The target is an EAL domain-containing protein from Paraburkholderia. EAL domains are best known for breaking down the bacterial signal cyclic di-GMP.

Target sequence: MISGLWREAKRANASGAHSTENDAPERAHRASVGKLLVEYQPIVSARSGVLTGAEAIARSNAEPGVLAMPDFETAFNDGCANLARWQCCTPDKVALSIDISTDQLLDDRFVPLVARGIRQHAIQPARIRFEMREPAARDVTASFVTRLSVLRRMGIAVVLDDFGLKHSTLSSLIALPVSGLKFCRQFTESLPHDSTSAAILQSVVSLARDLGISVAVDGVENPSQLAWLARFGDLDAQGNLISGPLSSTALLHWLLRSPGVSAPIRRGGQIASERLLRAPAQ

The site is built mostly from helices: one near the start of the chain, one around R109 to R116, and one running from A142 to R153 and M154. It mixes greasy surface (W6, A115, V150, M154) with positive charge (K10, R116, R147, R153), and D108 adds a negative spot.

The binder is a 91-residue helical miniprotein, and this is the first incumbent.

Starting binder sequence: MSKKQKLRERLKYVLEEFEIVLDLALDEAKENGDDEEKIEMIKEFMKLAEEIEELVRKSEEADEKGEEDEILTEELIEEYISFIKKVIEKL

Backbone model:
């Protein structure tokens, strides 16, 4: 029974689907959640400025970084619903990023919850990126590696977050079935003026390209950083220069203003202006 | 919920993951086109998953009727969870 539902969701996905914070659909969505607010921070190509994804940022209460599974489920389903809307505006390339913890990854509810969200919203699994910190070696158990392998086989990307914060190791890239790296804000603060940090980024980007994994940079604060990062080709960037977290409606308006990639005009969509290459309201 | 009911709910999640992984493994084996023994093994595990789901359903029906289900015990639930997780690691 359950296997047939997953096959149907997979087949459907393979075949290929703003304004203000006071928008009624967004307020109704927040109200139905009750105590969970989900916002979306844009992720763009450093070279072109085109939106490549958004990170879902969920706030439940005063204890940041820890979501119980019901709150994670709510945030993930909100993200999937919005990703489905974004897919209608652009034929490809926009991804949803969301943080996961080791405890969430290892919860028996996790894989079924993810599969249900994918099926329910007809999401292409390749448009989902789970971001997680590099695990301590003691935490890399058979169960941990198996769950990452299951995500990869489902077609879901896993990104090592906060890369460069501590002694990040290349052995994690070899031992773990991951699809990308995301440099932390603290590392980015030294770019481009610190020659050691710049050399490290260049080397890691070259290695990542050879390994077929993505690189993103968080904490981009000024135009000189973004201009310098544009030299490395297909590099994703996020940070306050580009935008802080947005309502789902505001992100949709960002997408509709995007130049260069036309959404199908079957629903009367308009090609967005080049203003999206500049951070809105920075 | 009783301890048995909590374990039974956990088994339902583990079964859902099992079926997802079995579908992935079946597709991969078919794409390779040359591993008939592996395909047969995967189909046997799919049949087992269906049988365990039926035991879960009967256990839930017994609870609704106020009856005791003597087949799907707490110990058997724990054994199924452990077995399924080991098979997932190997697939």
């Amino acid at each position: 029974m359950i296997s047939g539902l997953w096959r149907e969701a997979k087949r459907a996905n393979a075949s290929g689907a703003h304004s203000t914070e006071n928008d009624a659909p967004e307020r109704a969505h927040r109200a139905s959640v009750g105590k969970l607010l989900v916002e979306y921070q844009p992720i763009v190509s450093a070279r072109s400025g085109v939106l490549t994804g958004a990170e879902a940022i969920a706030r439940s209460n005063a204890e940041p970084g820890v979501l119980a599974m019901p709150d994670f489920e709510t945030a993930f389903n909100d993200g999937c619903a919005n990703l489905a809307r974004w897919q209608c505006c652009t034929p490809d390339k926009v991804a949803l990023s969301i943080d996961i913890s080791t405890d969430q990854l290892l919860d028996d509810r996790f894989v079924p919850l993810v599969a249900r969200g994918i099926r329910q919203h007809a999401i292409q699994p390749a448009r989902i990126r789970f971001e997680m910190r590099e695990p301590a070696a003691r935490d890399v158990t058979a169960s941990f590696v198996t769950r990452l392998s299951v995500l990869r086989r489902m077609g879901i990307a896993v990104v090592l977050d906060d890369f460069g914060l501590k002694h990040s190791t290349l052995s994690s890239l070899i031992a773990l079935p991951v699809s990308g790296l995301k440099f932390c804000r603290q590392f980015t603060e030294s770019l481009p003026h610190d020659s050691t940090s710049a050399a490290i980024l260049q080397s890691v980007v070259s290695l990542a390209r050879d390994l077929g994994i993505s690189v993103a940079v968080d904490g981009v604060e000024n135009p000189s950083q973004l201009a310098w990062l544009a030299r490395f080709g297909d590099l994703d960037a996020q940070g306050n220069l580009i935008s802080g977290p947005l309502s789902s409606t505001a992100l949709l308006h960002w997408l509709l203003r995007s130049p260069g990639v036309s959404a199908p005009i079957r629903r009367g969509g308009q090609i967005a202006s080049e203003r999206l290459l500049r951070a809105p309201a920075q | 919920m009783s301890k048995k009911q909590k374990l039974r709910e956990r088994l339902k999640y583990v079964l859902e993951e099992f079926e997802i992984v079995l579908d992935l493994a079946l597709d991969e084996a078919k794409e390779n086109g040359d591993d008939e023994e592996k395909i047969e093994m995967i189909k046997e595990f799919m049949k087992l998953a269906e049988e365990i789901e039926e035991l879960v359903r009967k256990s839930e029906e017994a609870d609704e009727k106020g009856e005791e289900d003597e087949i799907l015990t707490e110990e058997l639930i724990e054994e199924y969870i452990s077995f399924i997780k080991k098979v997932i690691e190997k697939l």

Its helix 1 does most of the work. I20 and L24 cover greasy surface, E17 and E28 pair with the target's R147 and R153, and R10 pairs with the target's D108. From helix 3, K85 also reaches D108.

Nothing here was measured at the bench: the structures and the effects on binding are all computed by a prediction model.

Each mutant carries four mutations, so credit or blame is usually shared.

## Trial 1

The mutations are E19T, A25E, D27Y and M46Q. In the incumbent, E19 packs against the target's I2 and S3, and its side chain hydrogen-bonds to the backbone of S3. D27 forms a salt bridge with the target's K10. A25 and M46 make only slight contact, with R153 and R7.

The mutant is a poorer predicted binder. E25 gains a salt bridge with the target's R153, but T19, Y27 and Q46 hold nothing steadily. The pose shifts, and L91 loses its backbone hydrogen bond to R153. Probably one new charge pair doesn't repay the loss of two acidic anchors.

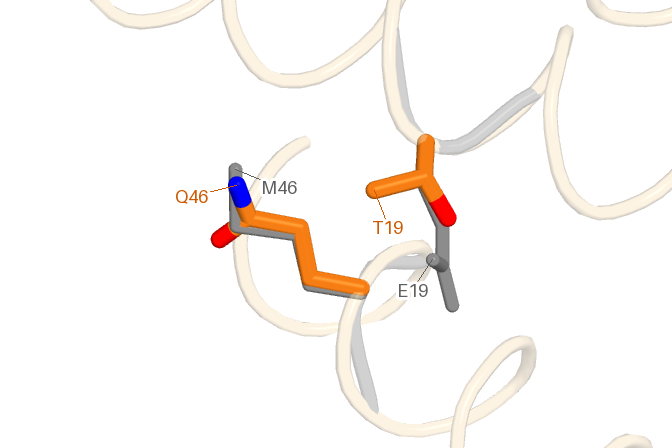
E19T and M46Q, old side chains gray and new ones orange, with no target residue (blue) close enough to be drawn. These views use one predicted model apiece and draw its polar contacts as dashes; the description keeps to bonds found in a majority of the models.

## Trial 2

Next come R10I, I20T, A25T and E53D, again on the starting design. R10 pairs with the target's D108, I20 sits against W6, A115 and M154, A25 grazes R153, and E53 lightly touches M1 and I2.

Predicted affinity decreases. I10 still packs on D108 but has no charge to offer it. T20 keeps only M154, while T25 gains a hydrogen bond to R153 and D53 touches nothing steadily. A likely reason is that threonine, smaller and more polar than isoleucine, fills the greasy patch less well.

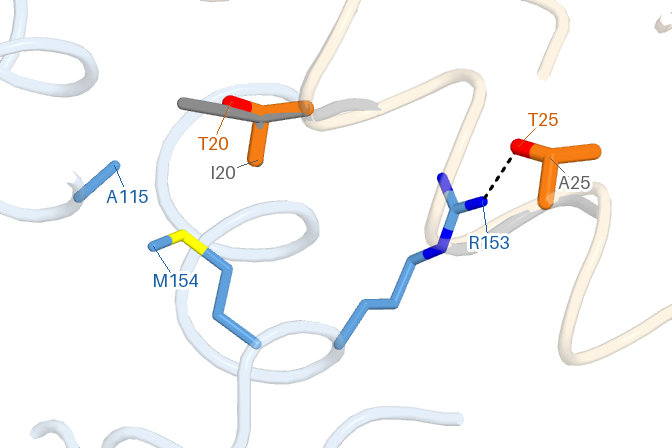
I20T and A25T near the target's A115, R153 and M154.

## Trial 3

The mutations are A25S, M41R, F45Y and I52L. A25 barely meets the target's R153, and the other three, all on helix 2, have no steady contact.

This mutant is a better predicted binder, so it becomes the incumbent with all four mutations. S25 now hydrogen-bonds to R153. R41, Y45 and L52 still touch nothing steadily, though the pose shifts. The serine hydroxyl may help by giving R153 a polar partner, but the four mutations are not separated.

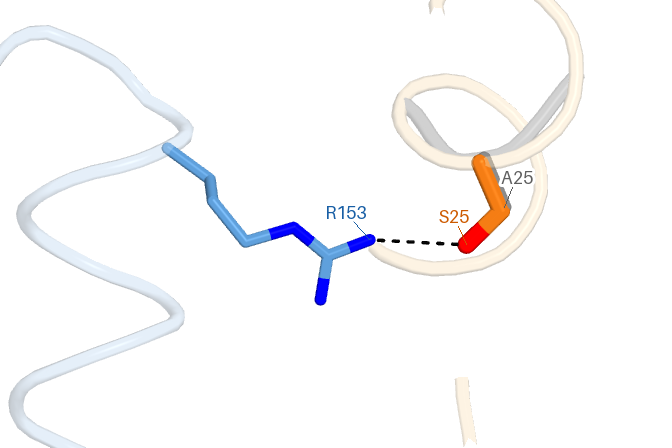
A25S beside the target's R153.

## Trial 4

On the new incumbent, the mutations are K12F, E17K, S25T and E31K. K12 is free of the target. E17 packs on V111 and R147 and forms a salt bridge with R147, S25 bonds to R153, and the side chain of E31 bonds to the backbone of M1.

Predicted affinity is much lower, and the model settles on no trustworthy pose, so there are no new contacts to read. E17K plausibly hurts by setting a positive charge where the target's R147 is already positive.

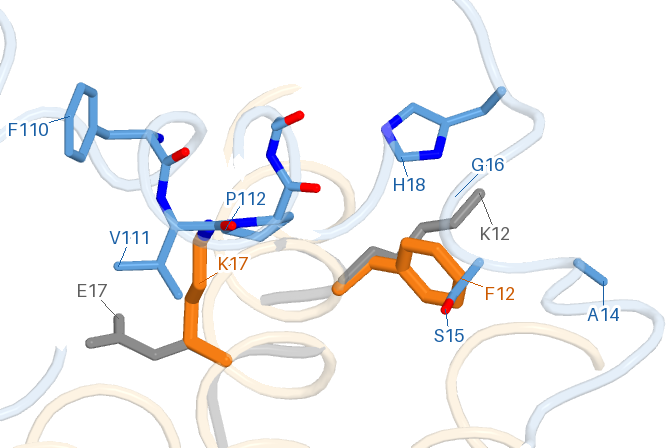
K12F and E17K modelled on the incumbent's pose, near the target's H18, V111 and P112.

## Trial 5

Here the mutations are K12L, V14I, E17M and L24F. K12 is again without contact, V14 packs on the target's D108, E17 holds R147, and L24 packs on I2, R153 and M154.

The mutant is a far poorer predicted binder. The binder lands in a different pose: M17 packs on V150, I14 just grazes T146, and F24 meets a new set including A115, I118 and M154. L12 stays free. Methionine cannot replace the charge that E17 offers R147, which may be part of the trouble.

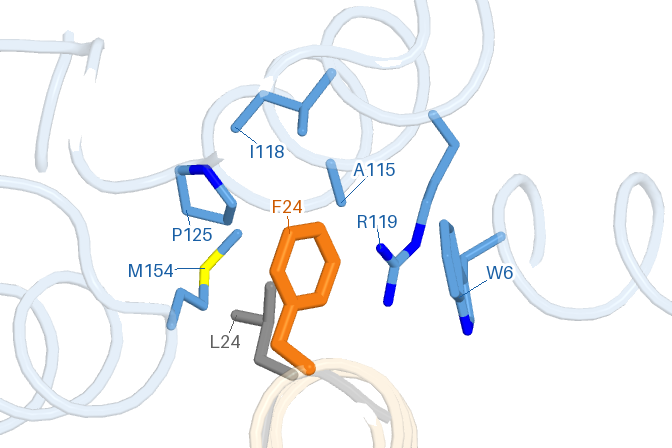
L24F among the target's W6, A115, I118, R119, P125 and M154.

## Trial 6

The mutations are E17R, L24N, E31I and I88V. E17 and L24 hold the places just described, E31 bonds to the backbone of the target's M1, and I88 on helix 3 lightly touches T146 and V150.

Predicted affinity drops sharply, again without a reliable pose. As with lysine, arginine at 17 would probably repel the target's R147, though L24N could be just as much to blame.

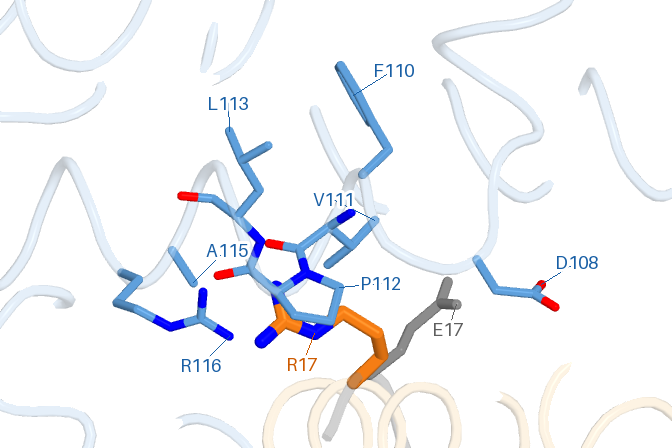
E17R modelled on the incumbent's pose, near the target's D108, V111, P112 and R116.

## Trial 7

Now E9S, E16G, E31I and I88M. E9 has no steady contact. E16 packs on the target's P112 and forms a salt bridge with R116. E31 and I88 are as before.

This is a poorer predicted binder, though the drop is not among the largest. G16 only brushes P112, I31 loses M1, M88 keeps a light touch on T146, and S9 remains free. The pose shifts too. Glycine has no side chain with which to answer R116, a plausible cost.

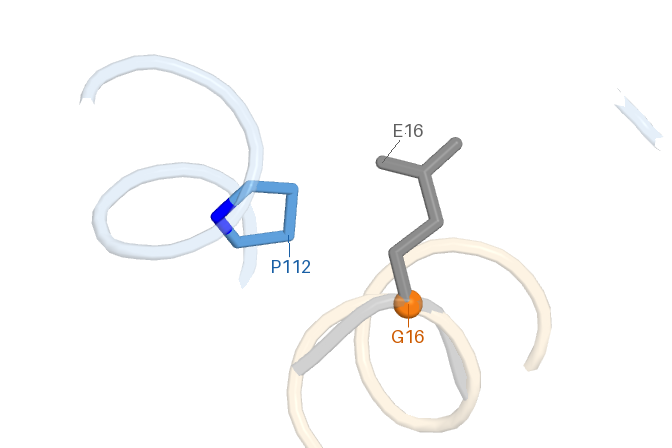
E16G beside the target's P112.

## Trial 8

The mutations are E17D, I20R, L24Y and I88T. E17 pairs with the target's R147, I20 packs on A115 and M154, L24 covers I2, R153 and M154, and I88 has its light contacts.

Predicted affinity falls a long way, and no dependable pose emerges. E17D keeps the negative charge on a shorter side chain. I20R looks the harsher change, since it likely brings a charge to a greasy patch, but the trial cannot separate them.

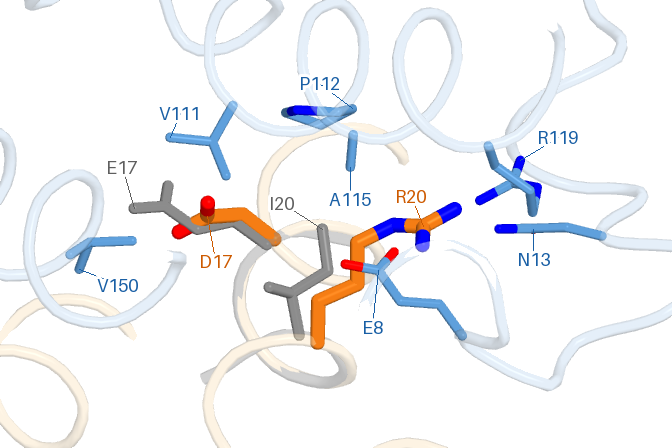
E17D and I20R modelled on the incumbent's pose, near the target's V111, A115, R119 and V150.

## Trial 9

This mutant has E9Q, S25D, E28G and L91M. E9 is free, while the other three all meet the target's R153: S25 by a hydrogen bond, E28 by a salt bridge, and L91 through its own backbone.

The mutant is a poorer predicted binder. D25 forms a salt bridge with R153, but G28 touches nothing steadily, M91 only grazes R153, and E89 stops packing on T146. Q9 stays free. Glycine at 28 removes a charge partner and also tends to loosen a helix, so it is a reasonable suspect.

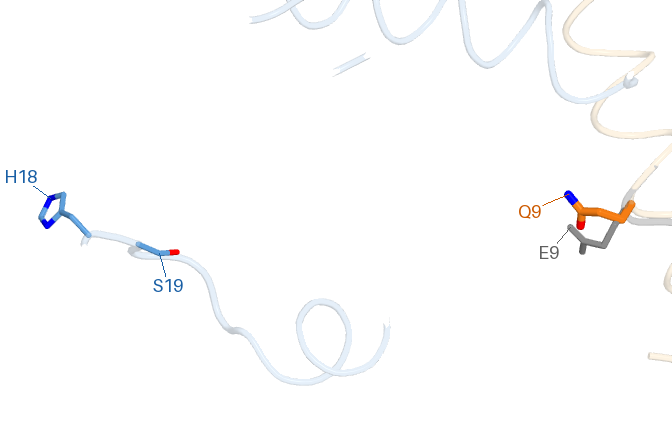
E9Q, with the target's H18 and S19 nearby.

## Trial 10

The mutations are K12M, S25A, K85L and E89D. K12 is free and S25 bonds to the target's R153. K85 forms a salt bridge with D108, though it sits close to the like-charged R147, and E89 packs on T146.

Predicted affinity is much lower. L85 has no steady contact, A25 barely meets R153, D89 hydrogen-bonds to T146, and M12 remains free. Leucine cannot pair with D108, which may account for part of the loss.

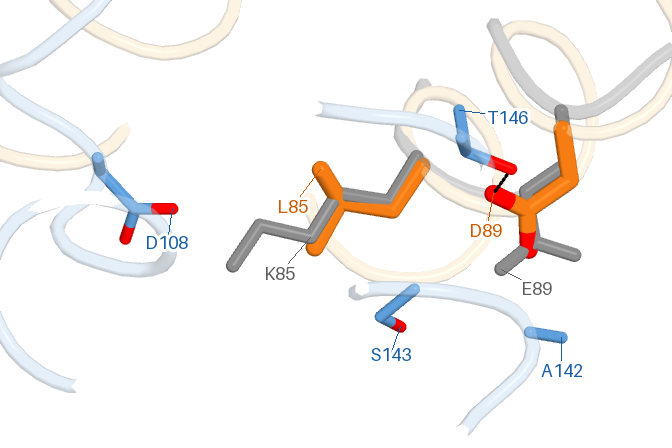
K85L and E89D near the target's D108, A142, S143 and T146.

## Trial 11

Next are R10Q, E16F, E28D and E31T. R10 pairs with the target's D108, E16 with R116 and E28 with R153, while the side chain of E31 bonds to the backbone of M1.

The mutant is a far poorer predicted binder. Q10 still packs on and hydrogen-bonds to D108, F16 packs on P112 and A115, and D28 keeps its salt bridge. T31 loses M1. The pose shifts, and D23 gains a salt bridge with R7. Two charge pairs, at 10 and 16, are gone, and the new contacts seem not to make up for them.

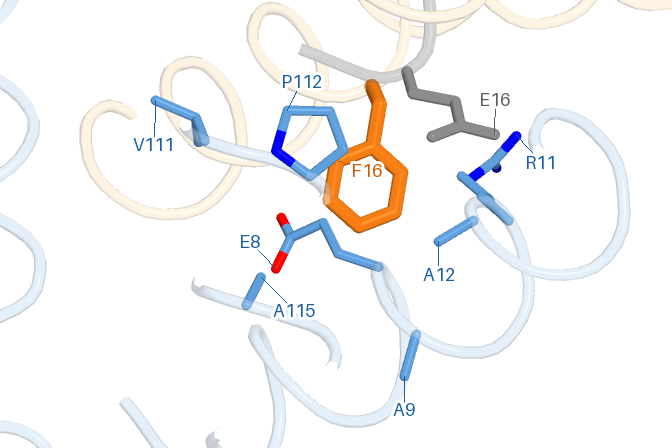
E16F among the target's A12, V111, P112 and A115.

## Trial 12

The mutations are K12E, Y13F, I88L and L91N. K12 is free, Y13 packs on the target's D108, R109 and P112, I88 lightly touches T146 and V150, and L91 bonds to R153 through its backbone.

Predicted affinity decreases. Yet F13 keeps all three neighbours, N91 keeps its backbone bond, and L88 still touches T146. E12 stays free. The pose shifts, and E89 trades its packing on T146 for a hydrogen bond to S143. These contacts don't clearly explain the loss.

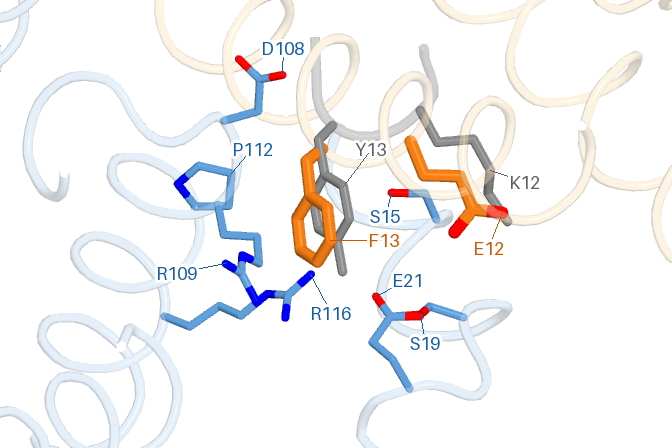
K12E and Y13F near the target's D108, R109, P112 and R116.

## Trial 13

Here the mutations are Y13V, E17D, E28P and E89R. Y13 covers the target's D108, R109 and P112, E17 pairs with R147, E28 pairs with R153, and E89 packs on T146.

The mutant is a much poorer predicted binder, with no pose to rely on. Proline is a poor fit inside a helix, so E28P may disturb helix 1 itself, but three other contact positions change with it.

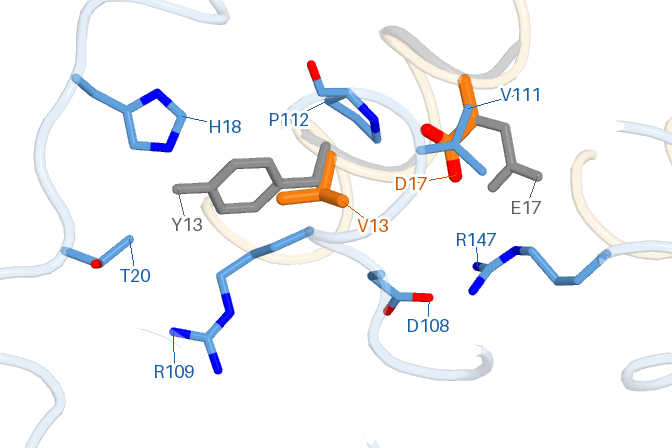
Y13V and E17D modelled on the incumbent's pose, near the target's D108, R109, V111, P112 and R147.

## Trial 14

The mutations are E31R, D35P, K86D and E89R. E31 bonds to the backbone of the target's M1, and E89 packs on T146. D35, in a loop, and K86, on helix 3, have no steady contact.

Predicted affinity is essentially unchanged, so the incumbent stays. R31 loses M1, P35 remains free, D86 comes lightly against N13, and R89 lightly touches A142 and T146. The pose shifts. Small losses and gains may simply balance.

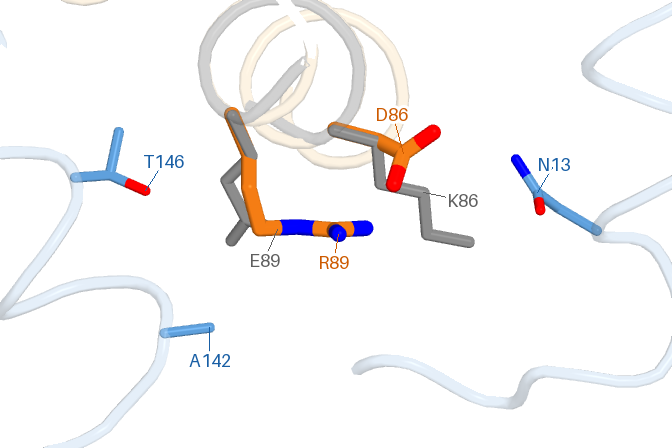
K86D and E89R near the target's N13, A142 and T146.

## Trial 15

Now E9H, V14K, I20M and L24M. E9 is free, V14 packs on the target's D108, I20 on A115 and M154, and L24 on I2, R153 and M154.

Predicted affinity is far lower. K14 forms a salt bridge with D108 but sits near R147, while K85 loses its own salt bridge with D108 and E17 no longer packs on R147. M20 adds V111, M24 gives up I2, and H9 stays free. Another positive charge close to R147 is a likely cost.

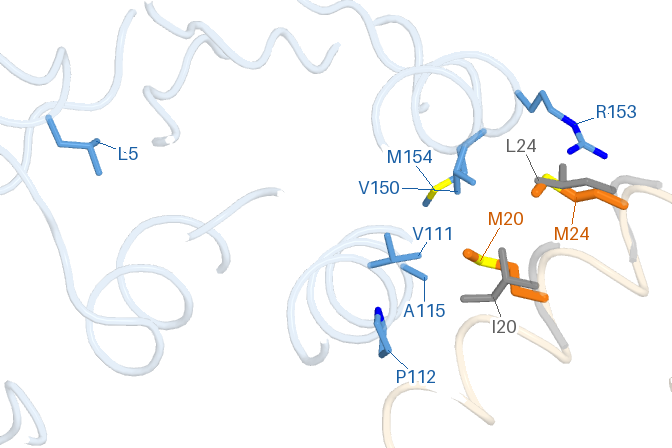
I20M and L24M among the target's V111, A115, V150, R153 and M154.

## Trial 16

The mutations are E9Y, E16M, E17I and D27E. E9 is free, E16 pairs with the target's R116, E17 pairs with R147, and D27 just touches I2.

The mutant is a far poorer predicted binder, and its pose cannot be trusted. E16M and E17I remove two neighbouring negative charges that face two arginines, which probably matters.

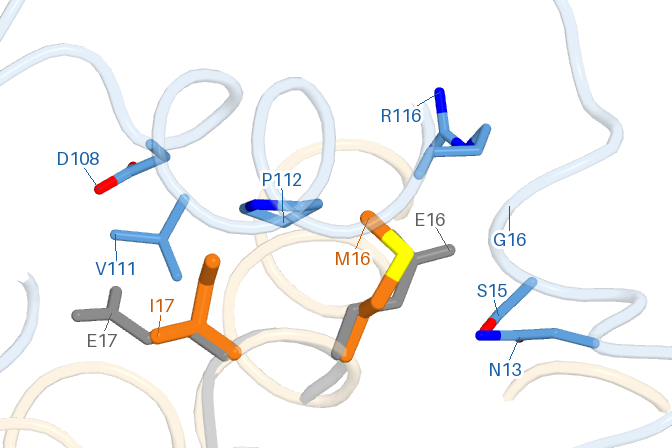
E16M and E17I modelled on the incumbent's pose, near the target's D108, V111, P112 and R116.

## Trial 17

The mutations are E44L, E53K, K86D and E89R. E44 and E53, on helix 2, and K86, on helix 3, have no steady contact, while E89 packs on the target's T146.

This is a better predicted binder than the incumbent and replaces it. L44 packs on E8 and A9, and D86 hydrogen-bonds to N13. R89 lightly touches S19, A142 and T146, and K53 stays free. As the pose shifts, R41 packs on A12, and Y45 packs on A9 while its side chain bonds to the backbone of N13. L91 loses its bond to R153. Leucine at 44 plausibly helps by offering A9 a greasy partner. Since K86D and E89R also appear in trial 14, which brings no gain, E44L and E53K draw attention, but they are not isolated.

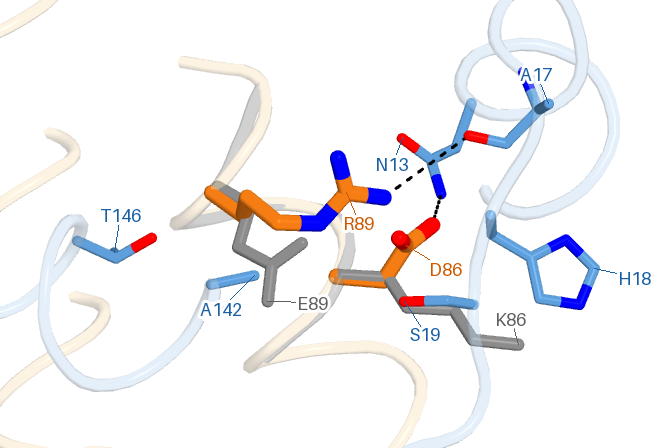
K86D and E89R near the target's N13, A17, S19, A142 and T146.

## What this target wants

The last incumbent is the best design overall, and a better predicted binder than the start. It carries A25S, M41R, F45Y, I52L, E44L, E53K, K86D and E89R.

Final binder sequence: MSKKQKLRERLKYVLEEFEIVLDLSLDEAKENGDDEEKIERIKLYMKLAEELKELVRKSEEADEKGEEDEILTEELIEEYISFIKDVIRKL

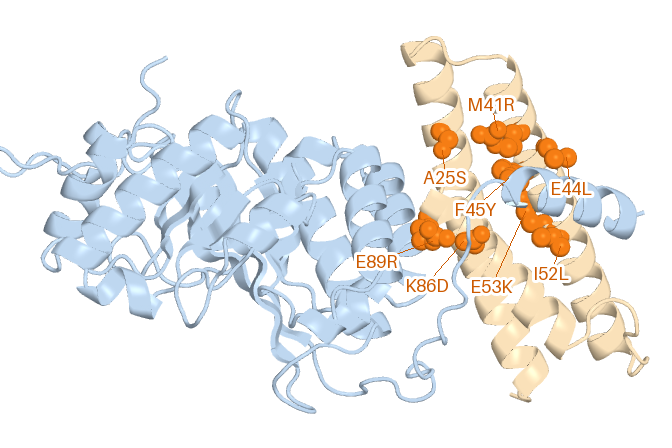
The whole final complex, target pale blue and binder pale orange, with the side chains that differ from the start as orange spheres.

The predictions favor keeping the core of helix 1. Position 17 wants a glutamate for the target's R147: lysine, arginine, methionine, isoleucine and even aspartate all appear in much poorer mutants, though never alone. Glutamates at 16 and 28, facing R116 and R153, also look worth keeping, as does a positive charge at 10 and 85 for D108.

Positions 20 and 24 favor isoleucine and leucine against the greasy surface around A115 and M154. Polar, charged and differently shaped replacements all sit in poorer mutants, again in company. Y13 belongs on the same keep list.

Position 25 suits a small polar residue, and serine is the only choice there found in a better mutant. E31 seems more negotiable, since arginine there accompanies an unchanged prediction.

Helix 2 and the end of helix 3 offer the most room to improve. The final design places a leucine at 44, a tyrosine at 45 and an aspartate at 86 against the target's first helix and N13.

What to avoid is extra positive charge near R147, polar groups on the greasy patch, and glycine or proline within helix 1. Position 12 is a caution: it touches nothing steadily, yet all four of its replacements sit in poorer mutants, and the contacts don't say why.